Fitting a minibinder to a helix-turn-helix domain-containing protein

The surface this binder covers is formed mainly by two helices near the C-terminus of its target, a helix-turn-helix domain-containing protein from Pseudomonadaceae. Leucines, alanines and a valine make a nonpolar patch there, bordered by polar and charged side chains. The binder, 67 residues long, lays its first and third helices against the patch. All structures and outcomes here are computed predictions, with no measured affinity behind them.

Target sequence: MGFLRNQRIQPRGSPFFANCAFNMHIMAQRFNSKLDATMLGRRLRKARKSKGMTLTSAASAAGVHHSQLSRMERGEMITANNNLQKICKYFDEPYEKYLVPSSSLSLGERVDQLILDSPENEPALRRLVEALEALSIRP

Starting binder: SRPLSPAERRRKEKEVLRAGREVLRSFSRTARRKGLSRAAFMRENPVAADIIRELEAFLKQLERILA

Computed backbone of the complex, before any changes:
Amino acid sequence: MGFLRNQRIQPRGSPFFANCAFNMHIMAQRFNSKLDATMLGRRLRKARKSKGMTLTSAASAAGVHHSQLSRMERGEMITANNNLQKICKYFDEPYEKYLVPSSSLSLGERVDQLILDSPENEPALRRLVEALEALSIRP
Amino acid sequence: SRPLSPAERRRKEKEVLRAGREVLRSFSRTARRKGLSRAAFMRENPVAADIIRELEAFLKQLERILA
């Protein structure tokens, strides 16, 4: 994906929602279904057990907290966030087939286009973005 | 700045849940104003349909976390 080379060159500029925490929280690729997340979780558990590893040792080796690995093994994940990617890389488990395919436009870019067509929805969308940014404030 | 405490995180997660529900209500109001069922609105507005589906899935997971 050559998306990094295109970040500074956006269609029609850099729209507000394309650059917001909304993209950071919602734009991570989502699992197709709870069933797909559960199927991947079972594969991760099998991979860990086949190597004879505890949750704590496997999570430590992959650089995530063991509670996160436990949730992933039970299929309690919505998106392929950084922690899932680290675990899947450690166990050499492909995960892309379980995810909704990426579009060439980000969700935020789609939202900006929607607001041009239906501006009455902008206030609620802005409040959602503000709430997501407040949750996502980094150290 | 420091990481959010568990209580602070829970409060902000509740704010996200409330704001997300308001977005869904706003789309519902738009559909009603246009005289459309939810299904018809989503067929005629594919970008809104994507947002509604993604947001509903996200908020459902957030509800489980907060329960």

Each mutant is compared with the parent sequence, meaning the best design so far, which at first is the starting binder. All changes are made in the binder.

The first mutant, V23E/E54G, is predicted to bind much worse. In the parent, V23 of helix 1 rests against the target's A124, L125 and L128, while E54 of helix 3 forms a salt bridge with the target's R30. The mutant has no reliable modelled position on the target. Burying a carboxylate among leucines is costly, and glycine both removes the salt bridge and tends to loosen a helix, so either change could be responsible.

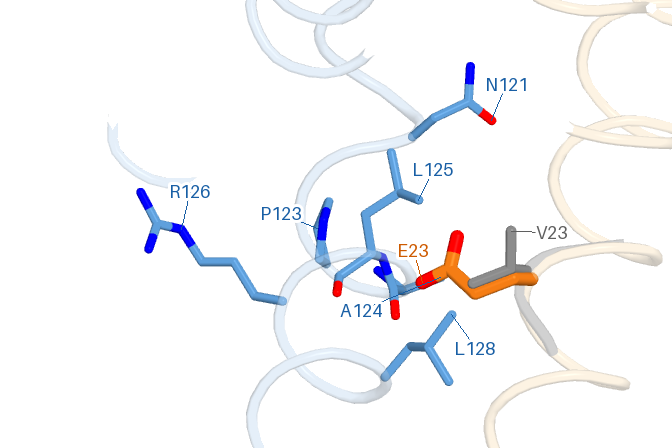
V23E near target residues A124, L125 and L128, with the old side chain gray, the new one orange and the target's residues blue. Only one of the repeated predictions is pictured each time, with dashes for its possible hydrogen bonds; only those that persist from model to model count as bonds in the text.

Predicted affinity is also lower for V23L/V47Y. Position 23 stays nonpolar but grows, and at position 47 of helix 3 an aromatic ring replaces a valine lying against the target's R110. Again the complex cannot be modelled with confidence. Crowding at either site is plausible, but the two cannot be told apart.

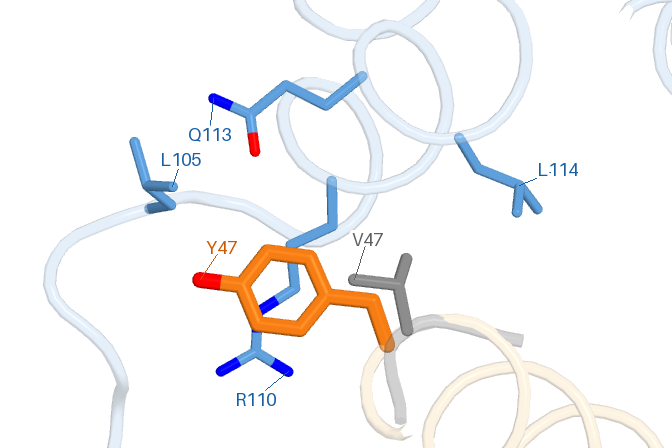
V47Y beside target residues R110, Q113 and L114.

V47I alone is predicted to bind better. Isoleucine touches the target's R110 just as valine does, so the gain involves no new partner. An arginine has a hydrocarbon stem beneath its charged tip, and one extra carbon may cover that stem more fully while keeping valine's branched shape. The parent sequence now carries I47.

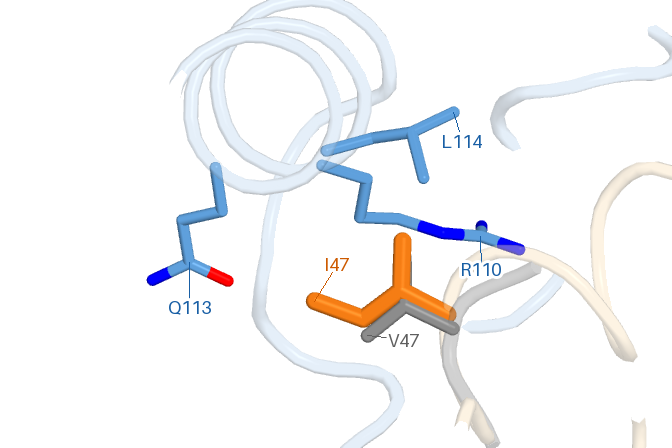
V47I with target residues R110, Q113 and L114.

With S28A/F41Y, predicted affinity rises again. Position 28 in helix 1 has no consistent contact with the target as either serine or alanine. In helix 2, F41 has none either, whereas Y41 grazes the target's L114, S118 and N121, and the binder settles into a different position. Alanine may steady its helix, and the tyrosine hydroxyl may suit the polar edge of the patch, but neither can be credited alone. Both changes join the parent sequence.

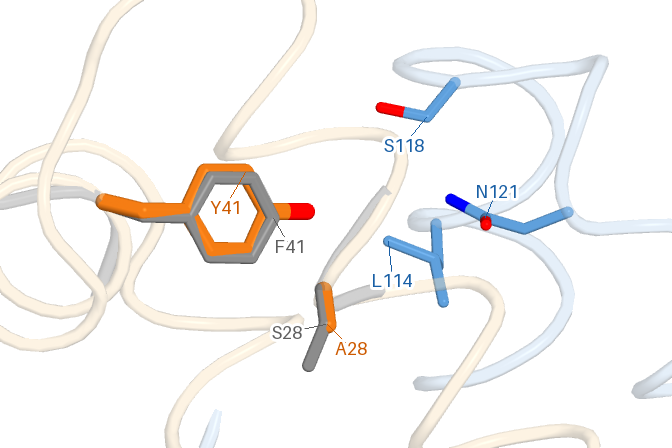
S28A/F41Y, shown with target residues L114, S118 and N121.

The mutant E13D/F58H is predicted to bind much worse. The parent's E13, in helix 1, lies against the target's F3 and L135, and its F58, in helix 3, against the target's L132. No dependable arrangement emerges for the mutant. Aspartate offers less hydrocarbon than glutamate, and histidine is more polar than phenylalanine, so each could be a poorer partner for leucine.

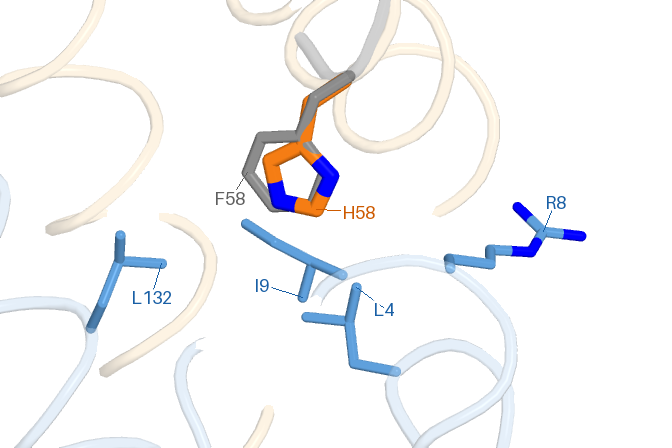
F58H among target residues L4, R8, I9 and L132.

T30Q lowers predicted affinity. From helix 1, threonine hydrogen-bonds to both E120 and N121 of the target. Glutamine keeps the bond to N121 but merely leans on E120, and the binder moves. A short hydroxyl side chain seems to match the spacing here better than a long, flexible amide.

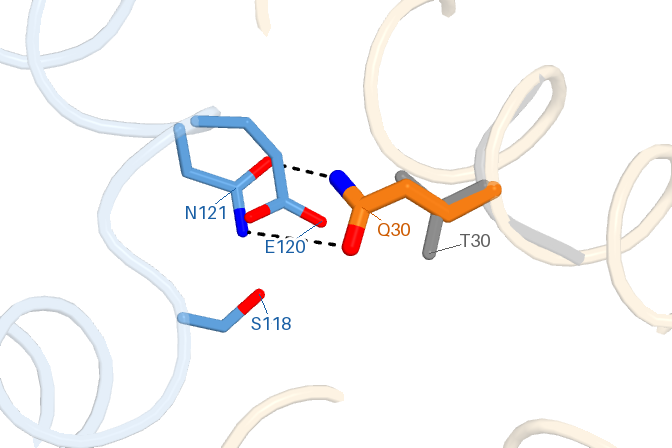
T30Q facing target residues S118, E120 and N121.

For I65E, predicted affinity is essentially unchanged. Near the end of helix 3, isoleucine touches the target's F3, a contact that glutamate gives up, while the binder's F58 picks up the target's H25. Either these effects offset each other or this outlying position matters little. The parent keeps I65.

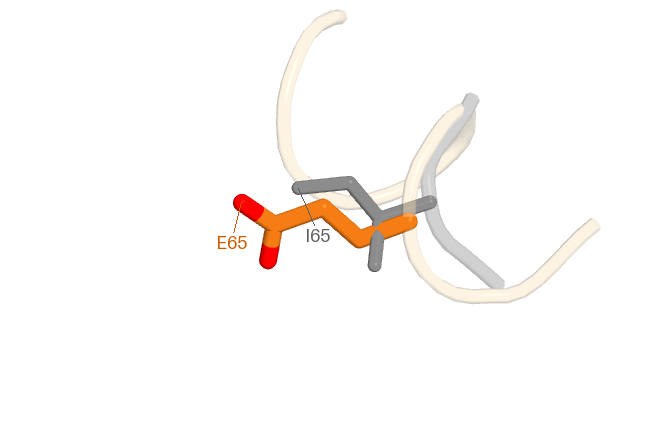
I65E, with no target residue close enough to be drawn.

I51R is predicted to bind much worse. I51, in helix 3, only brushes the target's R110, V111 and L114, and with arginine in its place the binder finds no convincing position. A positive charge would sit poorly against valine and leucine and could be repelled by R110. Even a lightly touching residue can be sensitive to a change in chemistry.

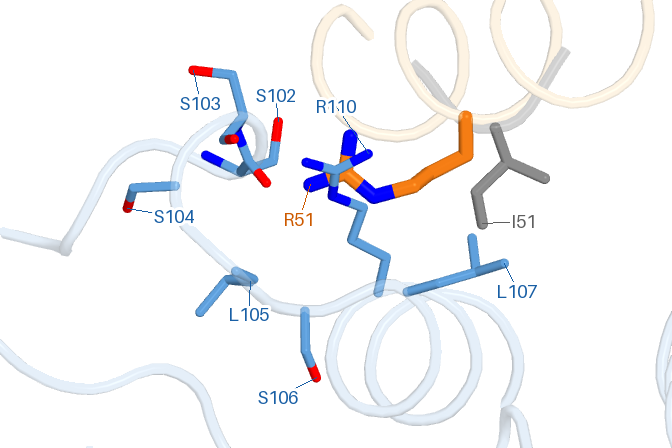
I51R near target residues L105, L107 and R110.

Predicted affinity falls sharply with I47L/L62F, both in helix 3. The parent's I47 now lies against the target's R110 and Q113, but leucine retains only Q113. L62 skims the target's F3, whereas F62 reaches L135, and the binder is displaced. The altered branching at 47 or the bulk at 62 may be responsible. In either case, a new nonpolar contact does not guarantee a better design.

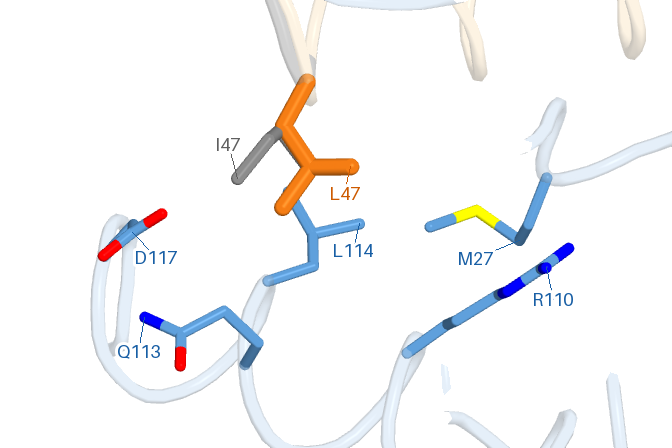
I47L alongside target residues R110, Q113 and L114.

E13V/I51Y is likewise predicted to bind much worse. V13 keeps the target's L135 and exchanges its F3 for F16, while Y51 presses against the target's L114 and L125. As the binder shifts, its R33 loses a salt bridge to the target's E120 and its I47 leaves R110. The tyrosine hydroxyl may be hard to accommodate among leucines, although the valine, a weaker helix former than glutamate, could share the blame.

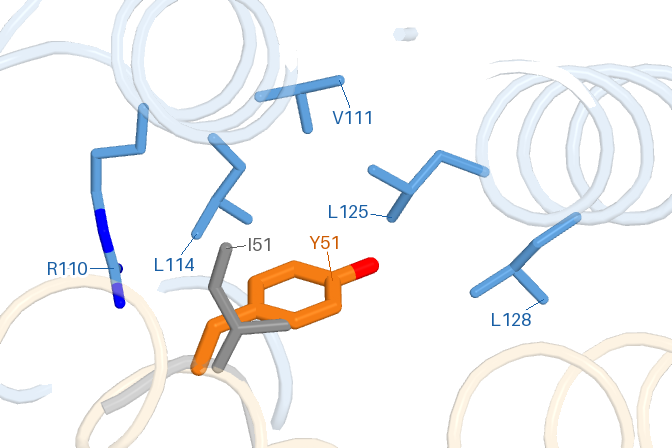
I51Y with target residues V111, L114, L125 and L128.

The single change E54T gives a much lower predicted affinity. E54 has no persistent target contact in the current parent, yet the mutant cannot be placed reliably, so the contacts do not explain the result. Threonine is less favorable in a helix, and it also removes a negative charge from the neighborhood of the target's R110.

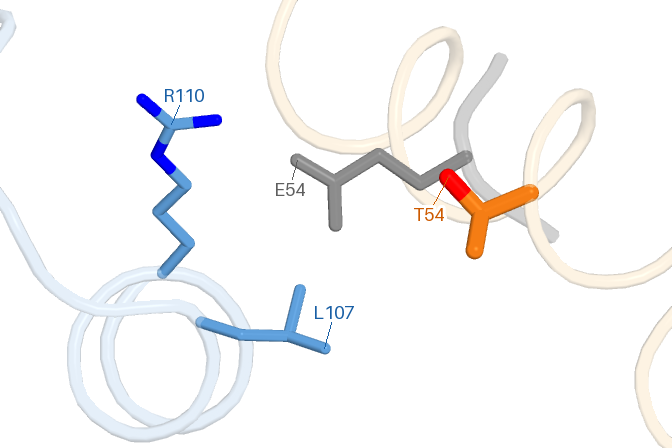
E54T near target residues L107 and R110.

F27Y is predicted to bind worse. The binder's F27, in helix 1, fits against the target's L114 and N121. Tyrosine keeps only N121, and the binder moves so that I47 parts from the target's R110 and Q113. The added hydroxyl probably makes the ring too long or too polar for the space beside L114.

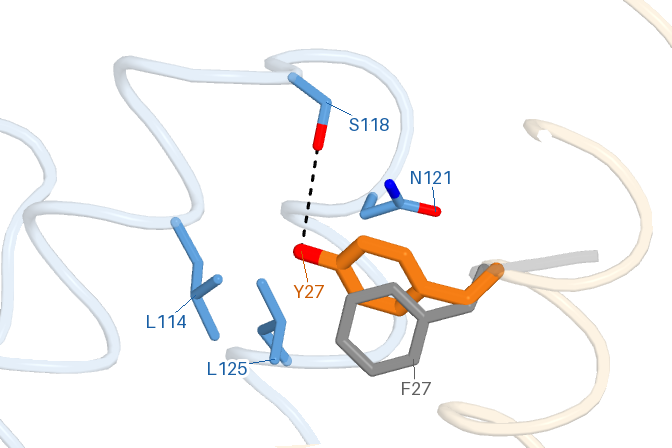
F27Y among target residues L114, S118, N121 and L125.

Predicted affinity is lower with S26N as well. Serine, in helix 1, hydrogen-bonds to the target's N121. Asparagine preserves that bond and adds close contact with the same residue, but the binder shifts and its T30 loses its own bond to N121. The larger side chain appears to interfere with a neighbor that shares its partner.

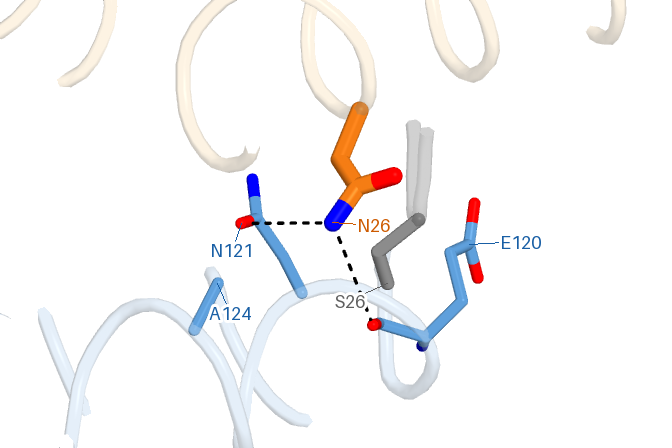
S26N facing target residues E120, N121 and A124.

I51F is predicted to bind much better. Where isoleucine makes only glancing contact, phenylalanine nestles among the target's M27, V111, L114 and L125. The binder repositions and its I47 no longer meets the target's R110, a loss that is evidently affordable. The ring seems to fill a nonpolar pocket that isoleucine leaves partly empty, without bringing in arginine's charge or tyrosine's hydroxyl. F51 becomes part of the parent sequence.

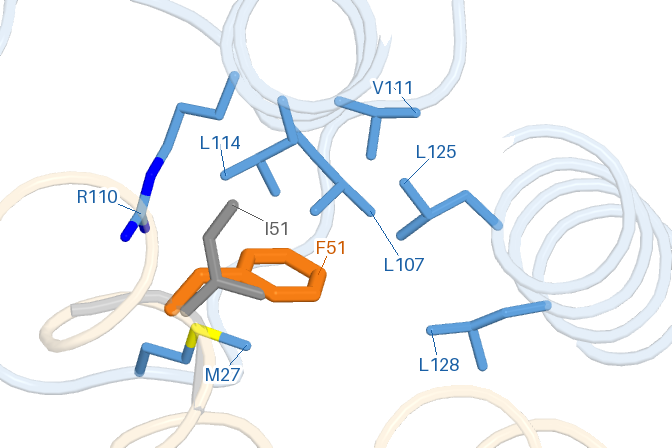
I51F surrounded by target residues M27, V111, L114 and L125.

F27M is predicted to bind about as well as this new parent. Methionine touches the target's L114 and N121 more lightly than phenylalanine does, but the binder's R53 gains contact with the target's R30, and its F58 with the target's M27. These gains may compensate. Taken with F27Y, the result suggests that nonpolar character matters more here than an aromatic ring. The parent retains F27.

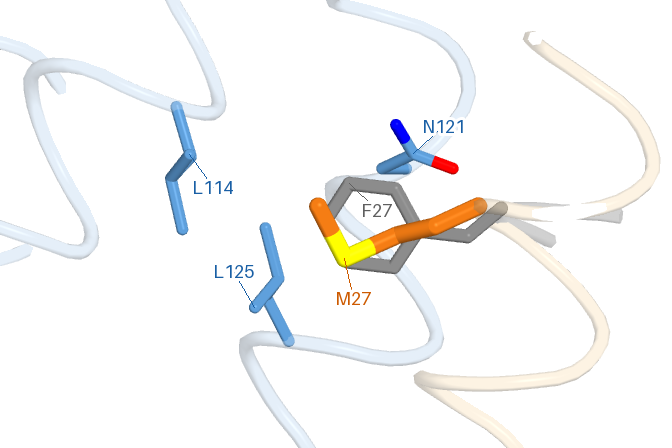
F27M beside target residues L114, N121 and L125.

With F51W, predicted affinity drops steeply. Tryptophan keeps the target's L114 and L125 and reaches L128, but gives up its M27 and V111. The binder shifts, separating its E22 from the target's A124 and its I47 from Q113. The indole is probably too large for a pocket that accommodates phenylalanine.

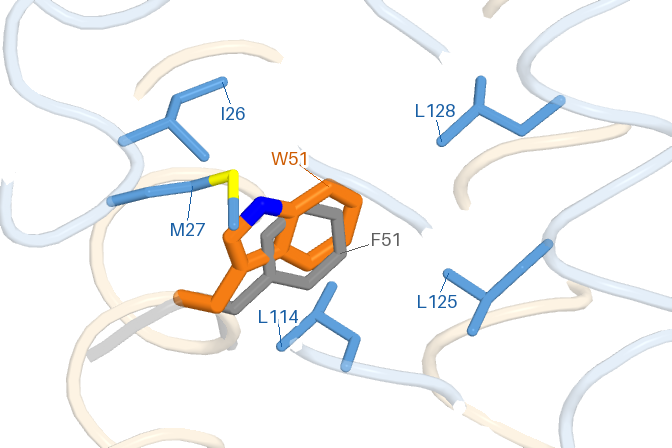
F51W with target residues I26, M27, L114, L125 and L128.

A48F is predicted to bind worse. In helix 3, alanine just reaches the target's L114, and phenylalanine makes fuller contact with it, so the contacts alone do not account for the decline. The binder's F27 and F51 already lie against that leucine, and another ring may crowd them.

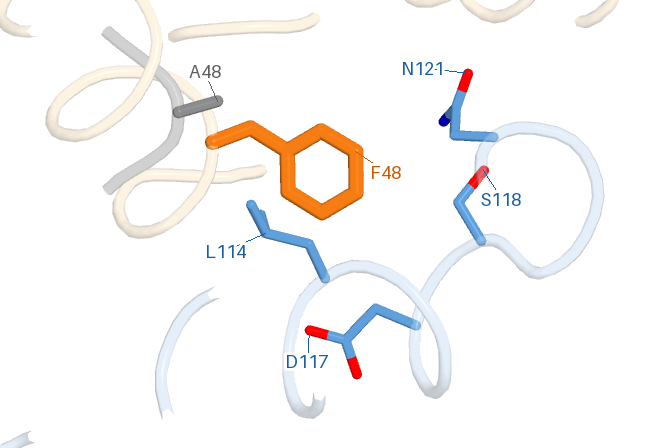
A48F near target residues L114, D117, S118 and N121.

The mutant E54S has lower predicted affinity. In this parent, E54 rests on the target's M27 and forms a salt bridge with R110. Serine instead hydrogen-bonds to the target's R30. The binder's D50 takes over the bridge to R110 and makes a backbone hydrogen bond with R30, which the binder's R53 also touches, yet these additions do not make up the difference. Glycine, threonine and serine all lack glutamate's reach, charge and preference for helices, and any of these properties may matter.

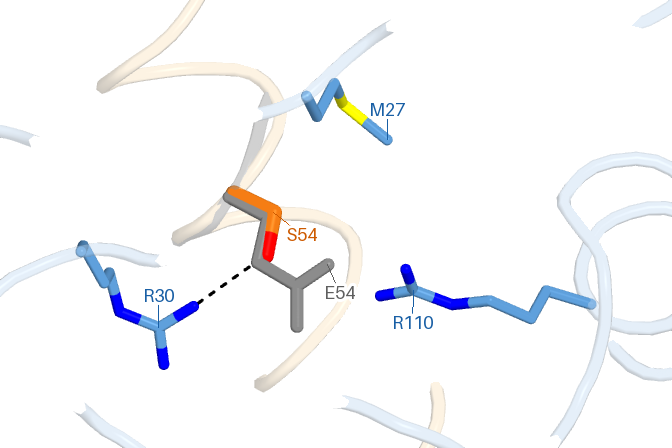
E54S with target residues M27, R30 and R110.

P3T/R33H leaves predicted affinity about where it was. In the binder's N-terminal loop, threonine touches the target's P139, which proline does not consistently do. In helix 1, histidine gives up arginine's faint contact with the target's E120. Both positions lie at the margins of the interface, and their effects may be small or may cancel. Neither change is kept.

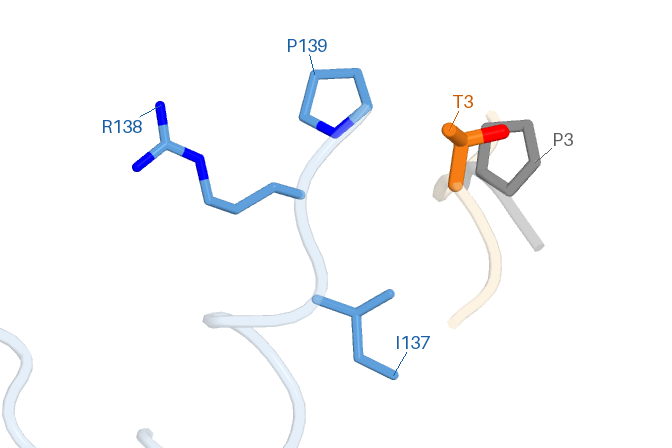
P3T near target residues I137, R138 and P139.

The best design overall is therefore the mutant that introduced F51, which differs from the start by S28A/F41Y/V47I/I51F. It is predicted to bind much better than the starting binder, and its interface is modelled with confidence.

Final binder: SRPLSPAERRRKEKEVLRAGREVLRSFARTARRKGLSRAAYMRENPIAADFIRELEAFLKQLERILA

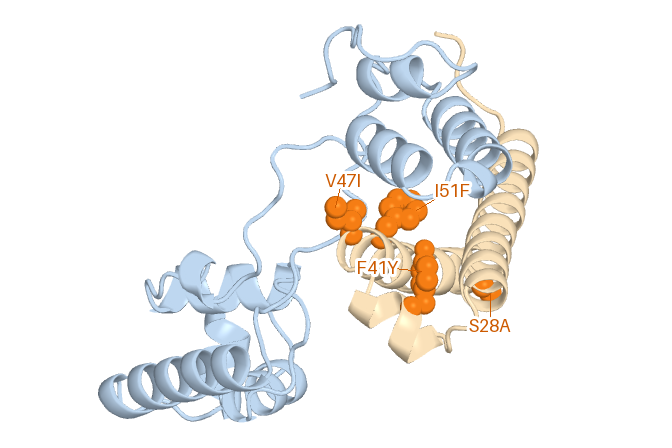
The final complex, with the target pale blue, the binder pale orange and the side chains that differ from the start as orange spheres.

The predictions favor a binder that covers this target's nonpolar patch with closely sized side chains. The clearest preference is for phenylalanine at binder position 51, in the pocket lined by the target's M27, V111, L114 and L125. Isoleucine is preferred to valine at 47, and position 27 accepts phenylalanine or methionine beside the target's L114. The binder's V16, A19, V23, L55 and F58 continue the nonpolar face across the target's A124, L128, A131, L132 and L135, although none was changed on its own. A28 and Y41 are supported only as a pair.

Around the rim, the predictions favor short hydroxyl side chains at binder positions 26 and 30, where serine and threonine share the target's N121 and threonine also bonds to E120. Glutamate is favored at 54, where it pairs with the target's R110 in the final model. The binder's E22 makes a similar, untested pairing with R127. Outlying positions 3, 33 and 65 appear more forgiving.

The changes to avoid, on these predictions, are a positive charge or an oversized ring at 51, tyrosine at 27, a bulky ring at 48, larger amides at 26 and 30, and short replacements for E54. Added contact tends to be favored when it fills available space, and disfavored when it comes at the expense of neighbors that already fit.